Mutations in a minibinder designed against a Syntrophomonadaceae nucleic acid-binding protein

Target sequence: MFNYNEFYWQKINKNELFMQYCSPCKCFVFYPRERCPHCLKSTLEWKKMSGKGRIYSYTTVHVSSLPDFDNKTPYIYAIVELDEGPRMPTNIYNCSPETVSVDMPVKLDFIERNDKKLPIFVPFFELEK

Starting minibinder, 80 residues: QNFFDFENDELVEAISILAAIRAYKKNGGGYKGAKMKMKSKVISISDYSDDELEELEKEAWKKIKKRFSEDELEFIFQLV

Predicted starting complex, target first:
Amino acid sequence: MFNYNEFYWQKINKNELFMQYCSPCKCFVFYPRERCPHCLKSTLEWKKMSGKGRIYSYTTVHVSSLPDFDNKTPYIYAIVELDEGPRMPTNIYNCSPETVSVDMPVKLDFIERNDKKLPIFVPFFELEK
Amino acid sequence: QNFFDFENDELVEAISILAAIRAYKKNGGGYKGAKMKMKSKVISISDYSDDELEELEKEAWKKIKKRFSEDELEFIFQLV
């Protein structure tokens, strides 16, 4: 098993999100790889991402009327488009299904699940200056 | 094209449908609804019968398995 994603998870554990970038192709790659999938050369280098983006698509799953388990939140799965251009799958937290929308601005945050830190996104609105 | 992975709306739709179905199944299928939305499309999963959901899932998997390896799929769905 090749562990090309070790760097990615090490950075997530330090609250940083990295993606690979191929300078000749000017392309980001989400799934960690040895070689650029476009030019097939060993040109990929890790770039730190801003953690800011917008919702490209989302899926909500509404918790139905289970009255004794009110700790369940609606599940929001999303594809986020980062400001740098690439897209990634994630979950949206701190957002109700009634307020989530396409193009909503979001920022990177982190949760722990089963002793593993995971990247998630939350609503982000800059205040007027 | 300035990025790979998730560049195709058909793939984004398929992945999102599968995420909704997985969330549905994890809770015993008792949830009232699930919706997927992107700029051009809205899908209400709760509008489908069990047989229709099975077909929707099969079609989504066909598209995804043509594009992503098993290792890529494990990475993509770790967050679901």
């Amino acid at each position: 098993m090749f562990n090309y994603n070790e760097f990615y998870w090490q950075k997530i554990n330090k609250n940083e999100l990295f993606m690979q970038y191929c300078s000749p192709c000017k392309c980001f790659v989400f799934y960690p790889r040895e070689r650029c999938p476009h030019c097939l050369k060993s040109t990929l280098e890790w770039k730190k991402m801003s953690g800011k983006g917008r919702i490209y698509s989302y899926t909500t799953v509404h918790v139905s009327s289970l009255p004794d388990f009110d700790n369940k939140t609606p599940y929001i799965y999303a594809i986020v488009e980062l400001d740098e251009g690439p897209r990634m799958p994630t979950n949206i937290y701190n957002c109700s299904p009634e307020t989530v929308s396409v193009d909503m601005p979001v920022k990177l945050d982190f949760i722990e699940r089963n002793d593993k830190k995971l990247p998630i996104f939350v609503p982000f609105f800059e205040l007027e200056k | 094209q300035n990025f790979f992975d998730f560049e195709n709306d058909e793939l984004v739709e398929a992945i999102s449908i599968l995420a909704a179905i997985r969330a549905y199944k994890k809770n015993g299928g008792g949830y009232k609804g699930a919706k997927m939305k992107m700029k051009s499309k809205v899908i209400s999963i709760s509008d489908y019968s069990d047989d229709e959901l099975e077909e929707l899932e099969k079609e989504a998997w066909k598209k995804i398995k043509k594009r992503f390896s098993e290792d890529e799929l494990e990475f993509i769905f770790q967050l679901v």

The site spreads across the target's strands and neighbouring loops. The binder's N-terminal loop lies against target Phe28, Phe30 and Arg87, its first helix crosses Tyr56 and Tyr77, and its strand pairs with target Tyr58, Thr60 and His62. Its C-terminal helix and tail reach from target Trp9 and Tyr31 to Tyr77. All structures and binding outcomes here come from computation, not experiment. Each round mutates the best design so far and is compared with it.

1. With S16Q/G33Y, the modelled interface improves. In the binder's first helix, Ser16 only grazes the target, whereas Gln16 hydrogen-bonds to the side chains and backbone of target Ser57 and Thr59 and packs against Tyr58 and Tyr77. On the binder strand, Tyr33 keeps glycine's backbone pairing with target His62 and adds packing against it. Both plausibly fill unused space, though their contributions cannot be separated. Both are carried forward.

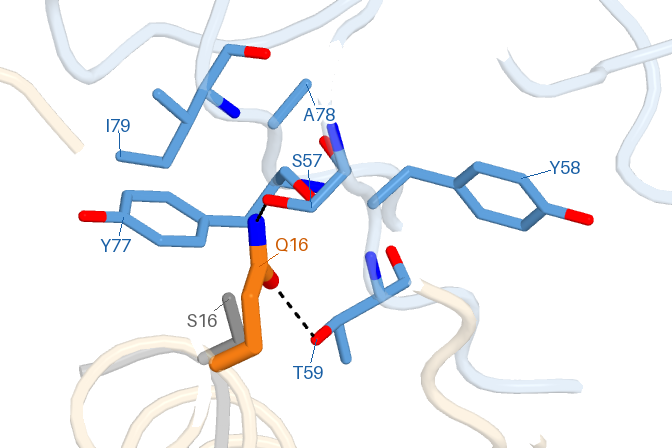
S16Q near target Ser57, Thr59 and Tyr77, with the old side chain gray, the new one orange and target residues blue. The close-ups each come from a single predicted structure, whose polar contacts are dashed; the text counts only contacts that most of the models share.

2. F6V/Q16Y makes predicted binding much weaker. Binder Phe6, in the N-terminal loop, packs against target Phe30, Arg87, Met88 and Pro89; valine scarcely reaches Arg87, and binder Asn2 and Phe3 lose their hold on target Phe28. Tyr16 still hydrogen-bonds to target Ser57, but no longer to Thr59. Removing the ring from a largely hydrophobic patch is a likely cost, although either mutation could contribute.

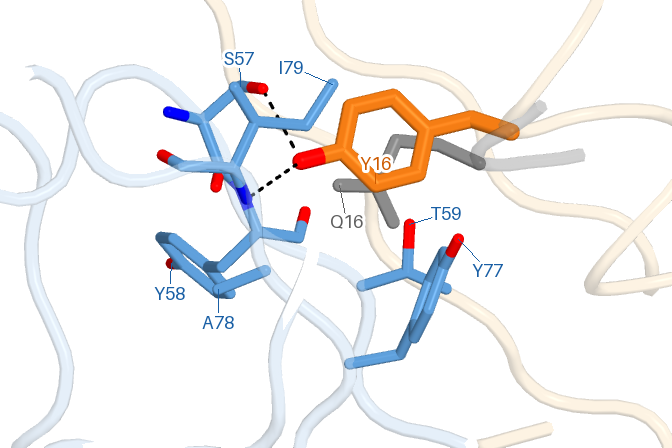
Q16Y beside target Ser57, Tyr58, Thr59 and Tyr77.

3. D5N/E72G is predicted to be severely damaging. Binder Asp5 and Glu72, in the N-terminal loop and last helix, both form salt bridges with target Arg33, and Asp5 also hydrogen-bonds to the backbone of target Phe30 and Tyr31. The variant cannot be placed reliably, so its contacts are unknown. Losing both charges may matter, as may glycine's tendency to loosen a helix.

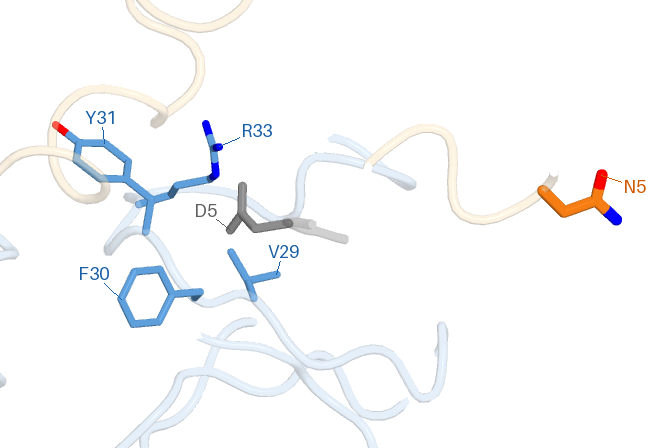
D5N near target Phe30, Tyr31 and Arg33, with the variant laid onto the earlier design's pose.

4. D9L lowers predicted affinity. In the binder's first helix, Asp9 hydrogen-bonds to target Tyr56 and forms a salt bridge with Arg87. Leucine packs against Tyr56 but can make neither polar interaction, which suggests that this spot favors a carboxylate over hydrophobic contact.

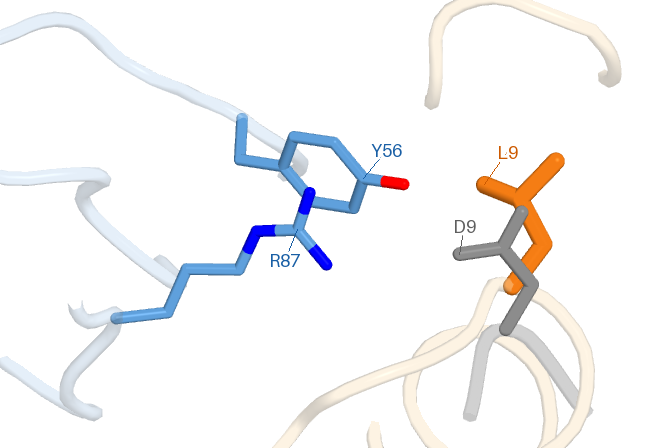
D9L beside target Tyr56 and Arg87.

5. Q16N/V80Q leaves the modelled interface about as good as before. The shorter Asn16 retains hydrogen bonds to target Ser57 and Thr59, while giving up glutamine's packing and its bonds to their backbone. At the binder's C-terminus, Gln80 only brushes target Tyr77, against which valine packs. A smaller amide appears adequate at 16, but neither mutation is kept.

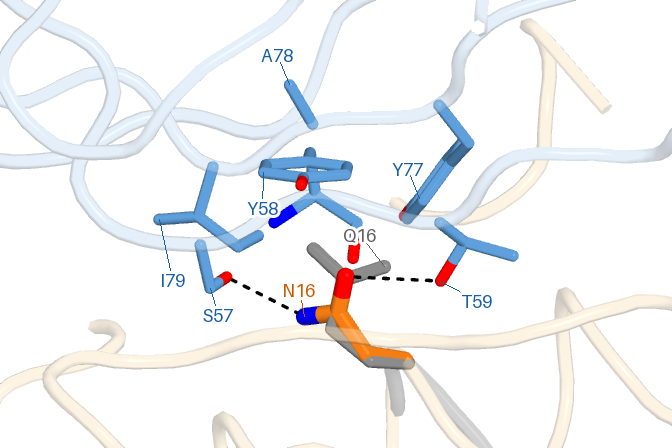
Q16N near target Ser57, Thr59 and Tyr77.

6. V80Y is predicted to be tolerated. The terminal tyrosine makes only glancing contact with target Tyr75 and Tyr77. Valine's packing on Tyr77 has again gone without evident cost, so it probably contributes little. Val80 stays.

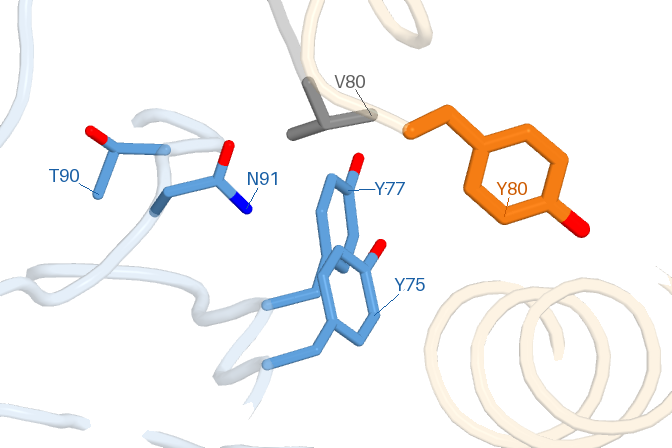
V80Y beside target Tyr75 and Tyr77.

7. Under Q16W, the modelled interface deteriorates. Tryptophan hydrogen-bonds to target Thr59 and the backbone of Tyr58, but loses glutamine's contacts with Ser57 and Tyr77. A rigid indole seems less able than an amide to bridge the two target hydroxyls. Tyr16 also fails to bridge them, whereas the tolerated Asn16 succeeds.

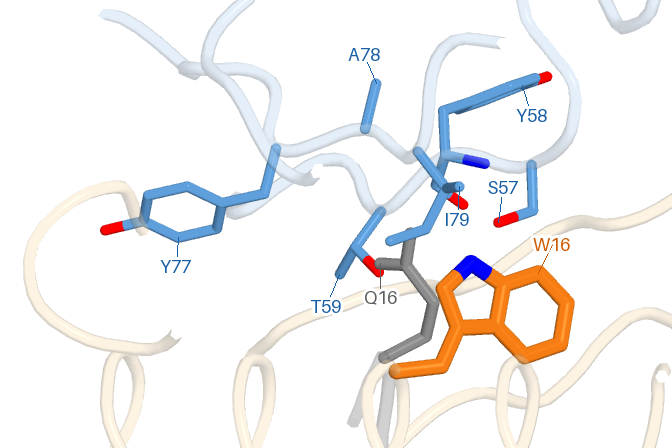
Q16W near target Ser57, Tyr58, Thr59 and Tyr77.

8. E72W/L79F produces no clear change in predicted binding. Trp72 keeps the packing on target Tyr31 but forfeits the salt bridge to Arg33. In the binder's tail, Leu79 touches target Trp9, Phe30, Pro89 and Pro119; phenylalanine leaves Trp9 and Phe30 and extends to Tyr77, Thr90, Asn91 and Leu118. The rearrangement brings no net benefit and is not adopted.

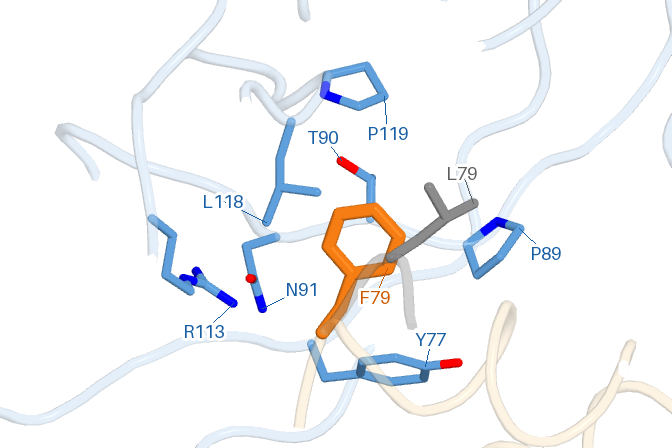
L79F near target Tyr77, Pro89, Asn91 and Pro119, with the old binder laid onto the new pose.

9. L79A is level with the best design so far by the score. Alanine gives up leucine's hydrophobic contacts, but packs against target Tyr77 and Thr90, and its backbone hydrogen-bonds to Tyr75 and Asn91. The tail seems able to settle in several ways, so bulk may be unnecessary here. Leu79 is retained.

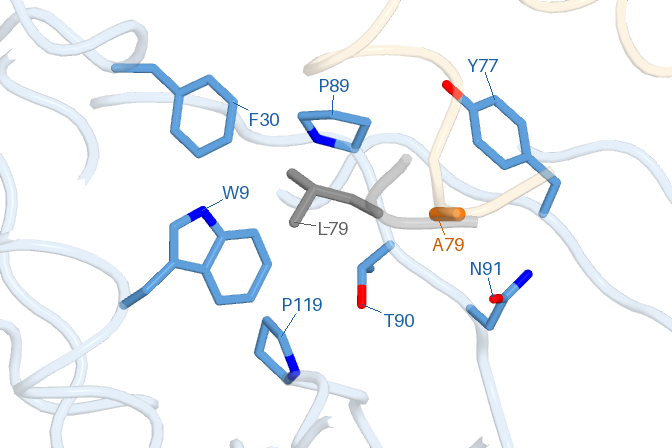
L79A among target Trp9, Tyr77, Thr90 and Asn91.

10. After K26A, predicted affinity is essentially unchanged. Neither residue at this position in the binder's first helix makes a lasting contact with the target, which probably explains the indifference. Lys26 remains.

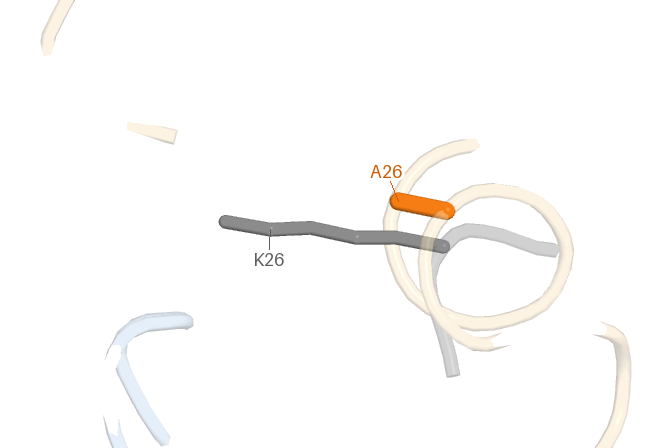
K26A, with no target residue close enough to be drawn.

11. N27F/Q78D is predicted to be neutral. In the binder's first helix, Phe27 packs against target Val61 and Tyr75, where asparagine makes little contact. In the tail, Asp78 loses glutamine's faint contacts with target Trp9 and Lys116. The effects may cancel or both be small, and the pair is set aside.

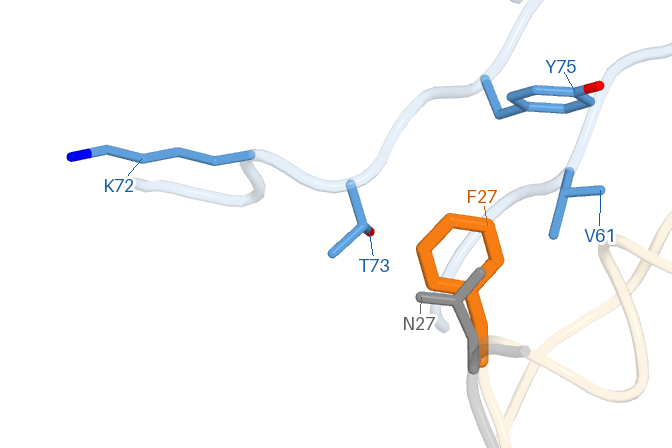
N27F beside target Val61 and Tyr75.

12. D71K has no appreciable effect on predicted binding. Aspartate and lysine alike merely skim target Tyr31 from the binder's last helix. With no salt bridge at stake, the charge seems unimportant, and Asp71 stays.

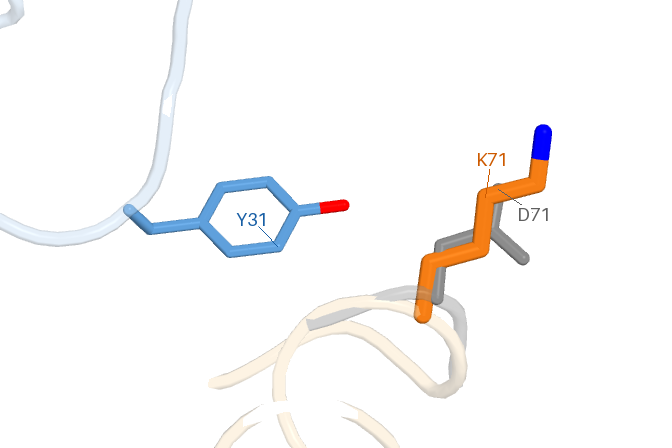
D71K beside target Tyr31.

13. E72V is predicted to be tolerated. Valine preserves packing on target Tyr31 without the salt bridge to Arg33, so that bridge appears dispensable while binder Asp5 is present. This points to Asp5, the glycine or their combination as the problem in round 3. Glu72 is kept.

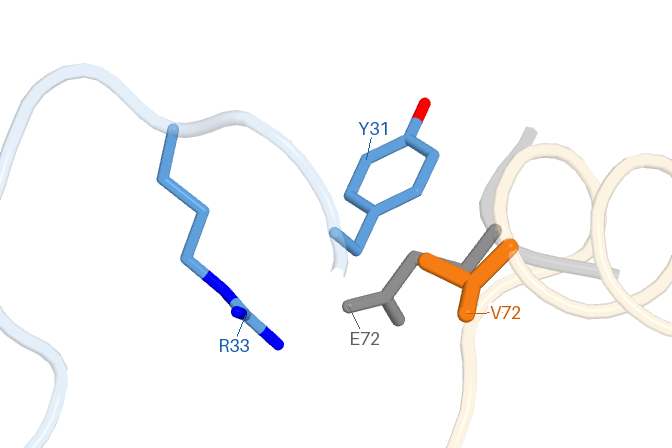
E72V near target Tyr31 and Arg33.

14. With K37E, predicted binding is stronger. On the binder strand, lysine pairs with the backbone of target Tyr58 and packs against that residue. Glutamate preserves both interactions, adds a hydrogen bond to Tyr58 and reaches target Val102. Further along the strand, binder Lys32 gains backbone pairing with target His62. A carboxylate is a good acceptor for a tyrosine hydroxyl, which may account for the gain. Glu37 joins the best design so far.

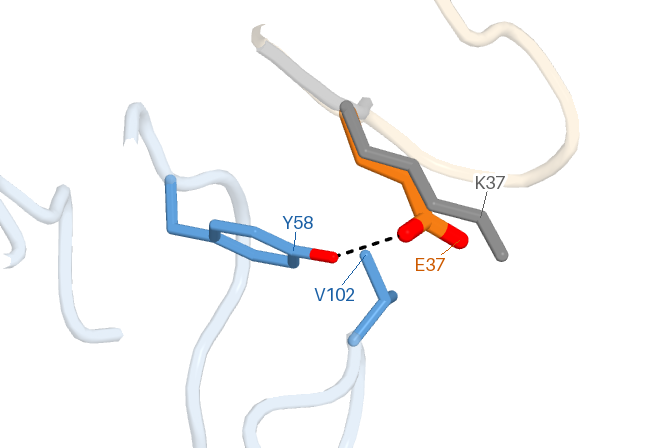
K37E beside target Tyr58 and Val102.

15. E72D/L79Y is inferior by the score. Asp72 packs on target Tyr31 but loses the Arg33 salt bridge. Leu79 now lies against target Tyr77, Thr90, Asn91 and Leu118; tyrosine adds packing on Pro89 and Pro119 and a hydrogen bond to the Pro119 backbone. Since losing that salt bridge is tolerated in other variants, the contacts do not explain the decline.

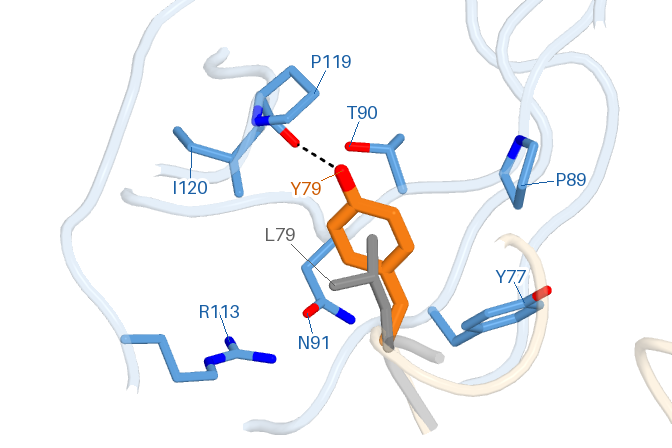
L79Y among target Tyr77, Pro89, Asn91 and Pro119.

16. For F75Y, the modelled interface neither improves nor deteriorates. From the binder's last helix, Phe75 packs against target Tyr8, Trp9, Phe30, Tyr31 and Pro32. Tyrosine hydrogen-bonds to Tyr8, keeps Trp9 and Phe30, and exchanges Tyr31 and Pro32 for Pro89. Either ring seems to suit this aromatic cluster, and Phe75 remains.

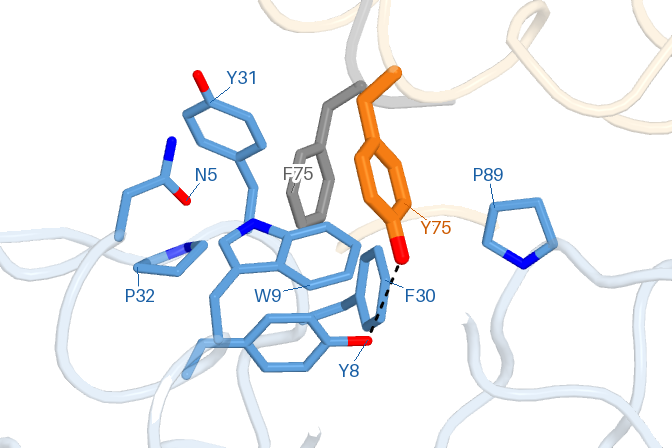
F75Y among target Tyr8, Trp9, Phe30 and Tyr31.

17. A19Q/Y24S gives lower predicted affinity. Both lie in the binder's first helix. Gln19 packs on target Thr59 and Tyr77 as alanine does, and Ser24, like tyrosine, hardly meets target Val61. However, binder Ala20, Tyr31 and Lys32 lose contacts with target Thr59, Val61 and His62, respectively. Crowding at 19 or lost internal support at 24 might shift the binder, but neither is tested alone.

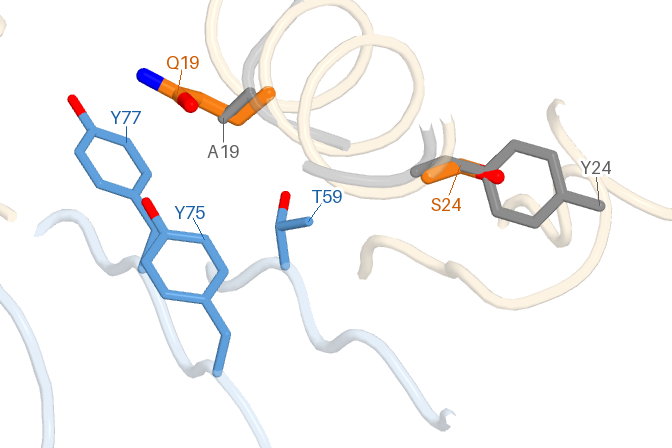
A19Q/Y24S, with target Thr59, Tyr75 and Tyr77.

The best design overall carries S16Q/G33Y/K37E. It is superior to the start by the score, and its interface is predicted with confidence.

Final sequence: QNFFDFENDELVEAIQILAAIRAYKKNGGGYKYAKMEMKSKVISISDYSDDELEELEKEAWKKIKKRFSEDELEFIFQLV

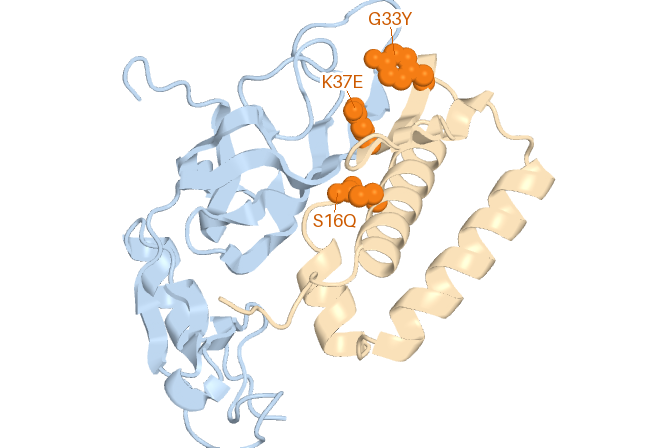
The final complex, with the target pale blue, the binder pale orange and side chains that differ from the start as orange spheres.

For this target, the predictions favor a binder strand paired with target Tyr58 to His62, supported by well-matched polar side chains. The clearest preferences are glutamate at binder position 37 for target Tyr58, aspartate at 9 for target Tyr56 and Arg87, and an amide at 16 bridging target Ser57 and Thr59. Binder Phe6 on the patch around target Phe30, Asp5 beside target Arg33 and Tyr33 against target His62 also look worth keeping, although each is changed only alongside another mutation. Binder position 75 accepts either phenylalanine or tyrosine.

The predictions disfavor large aromatics at binder position 16, leucine at 9, and the pairs F6V/Q16Y, D5N/E72G, E72D/L79Y and A19Q/Y24S. Binder positions 26, 71 and 80 appear permissive, and 72 and 79 accept some substitutions, but extra packing by the tail brings no predicted gain.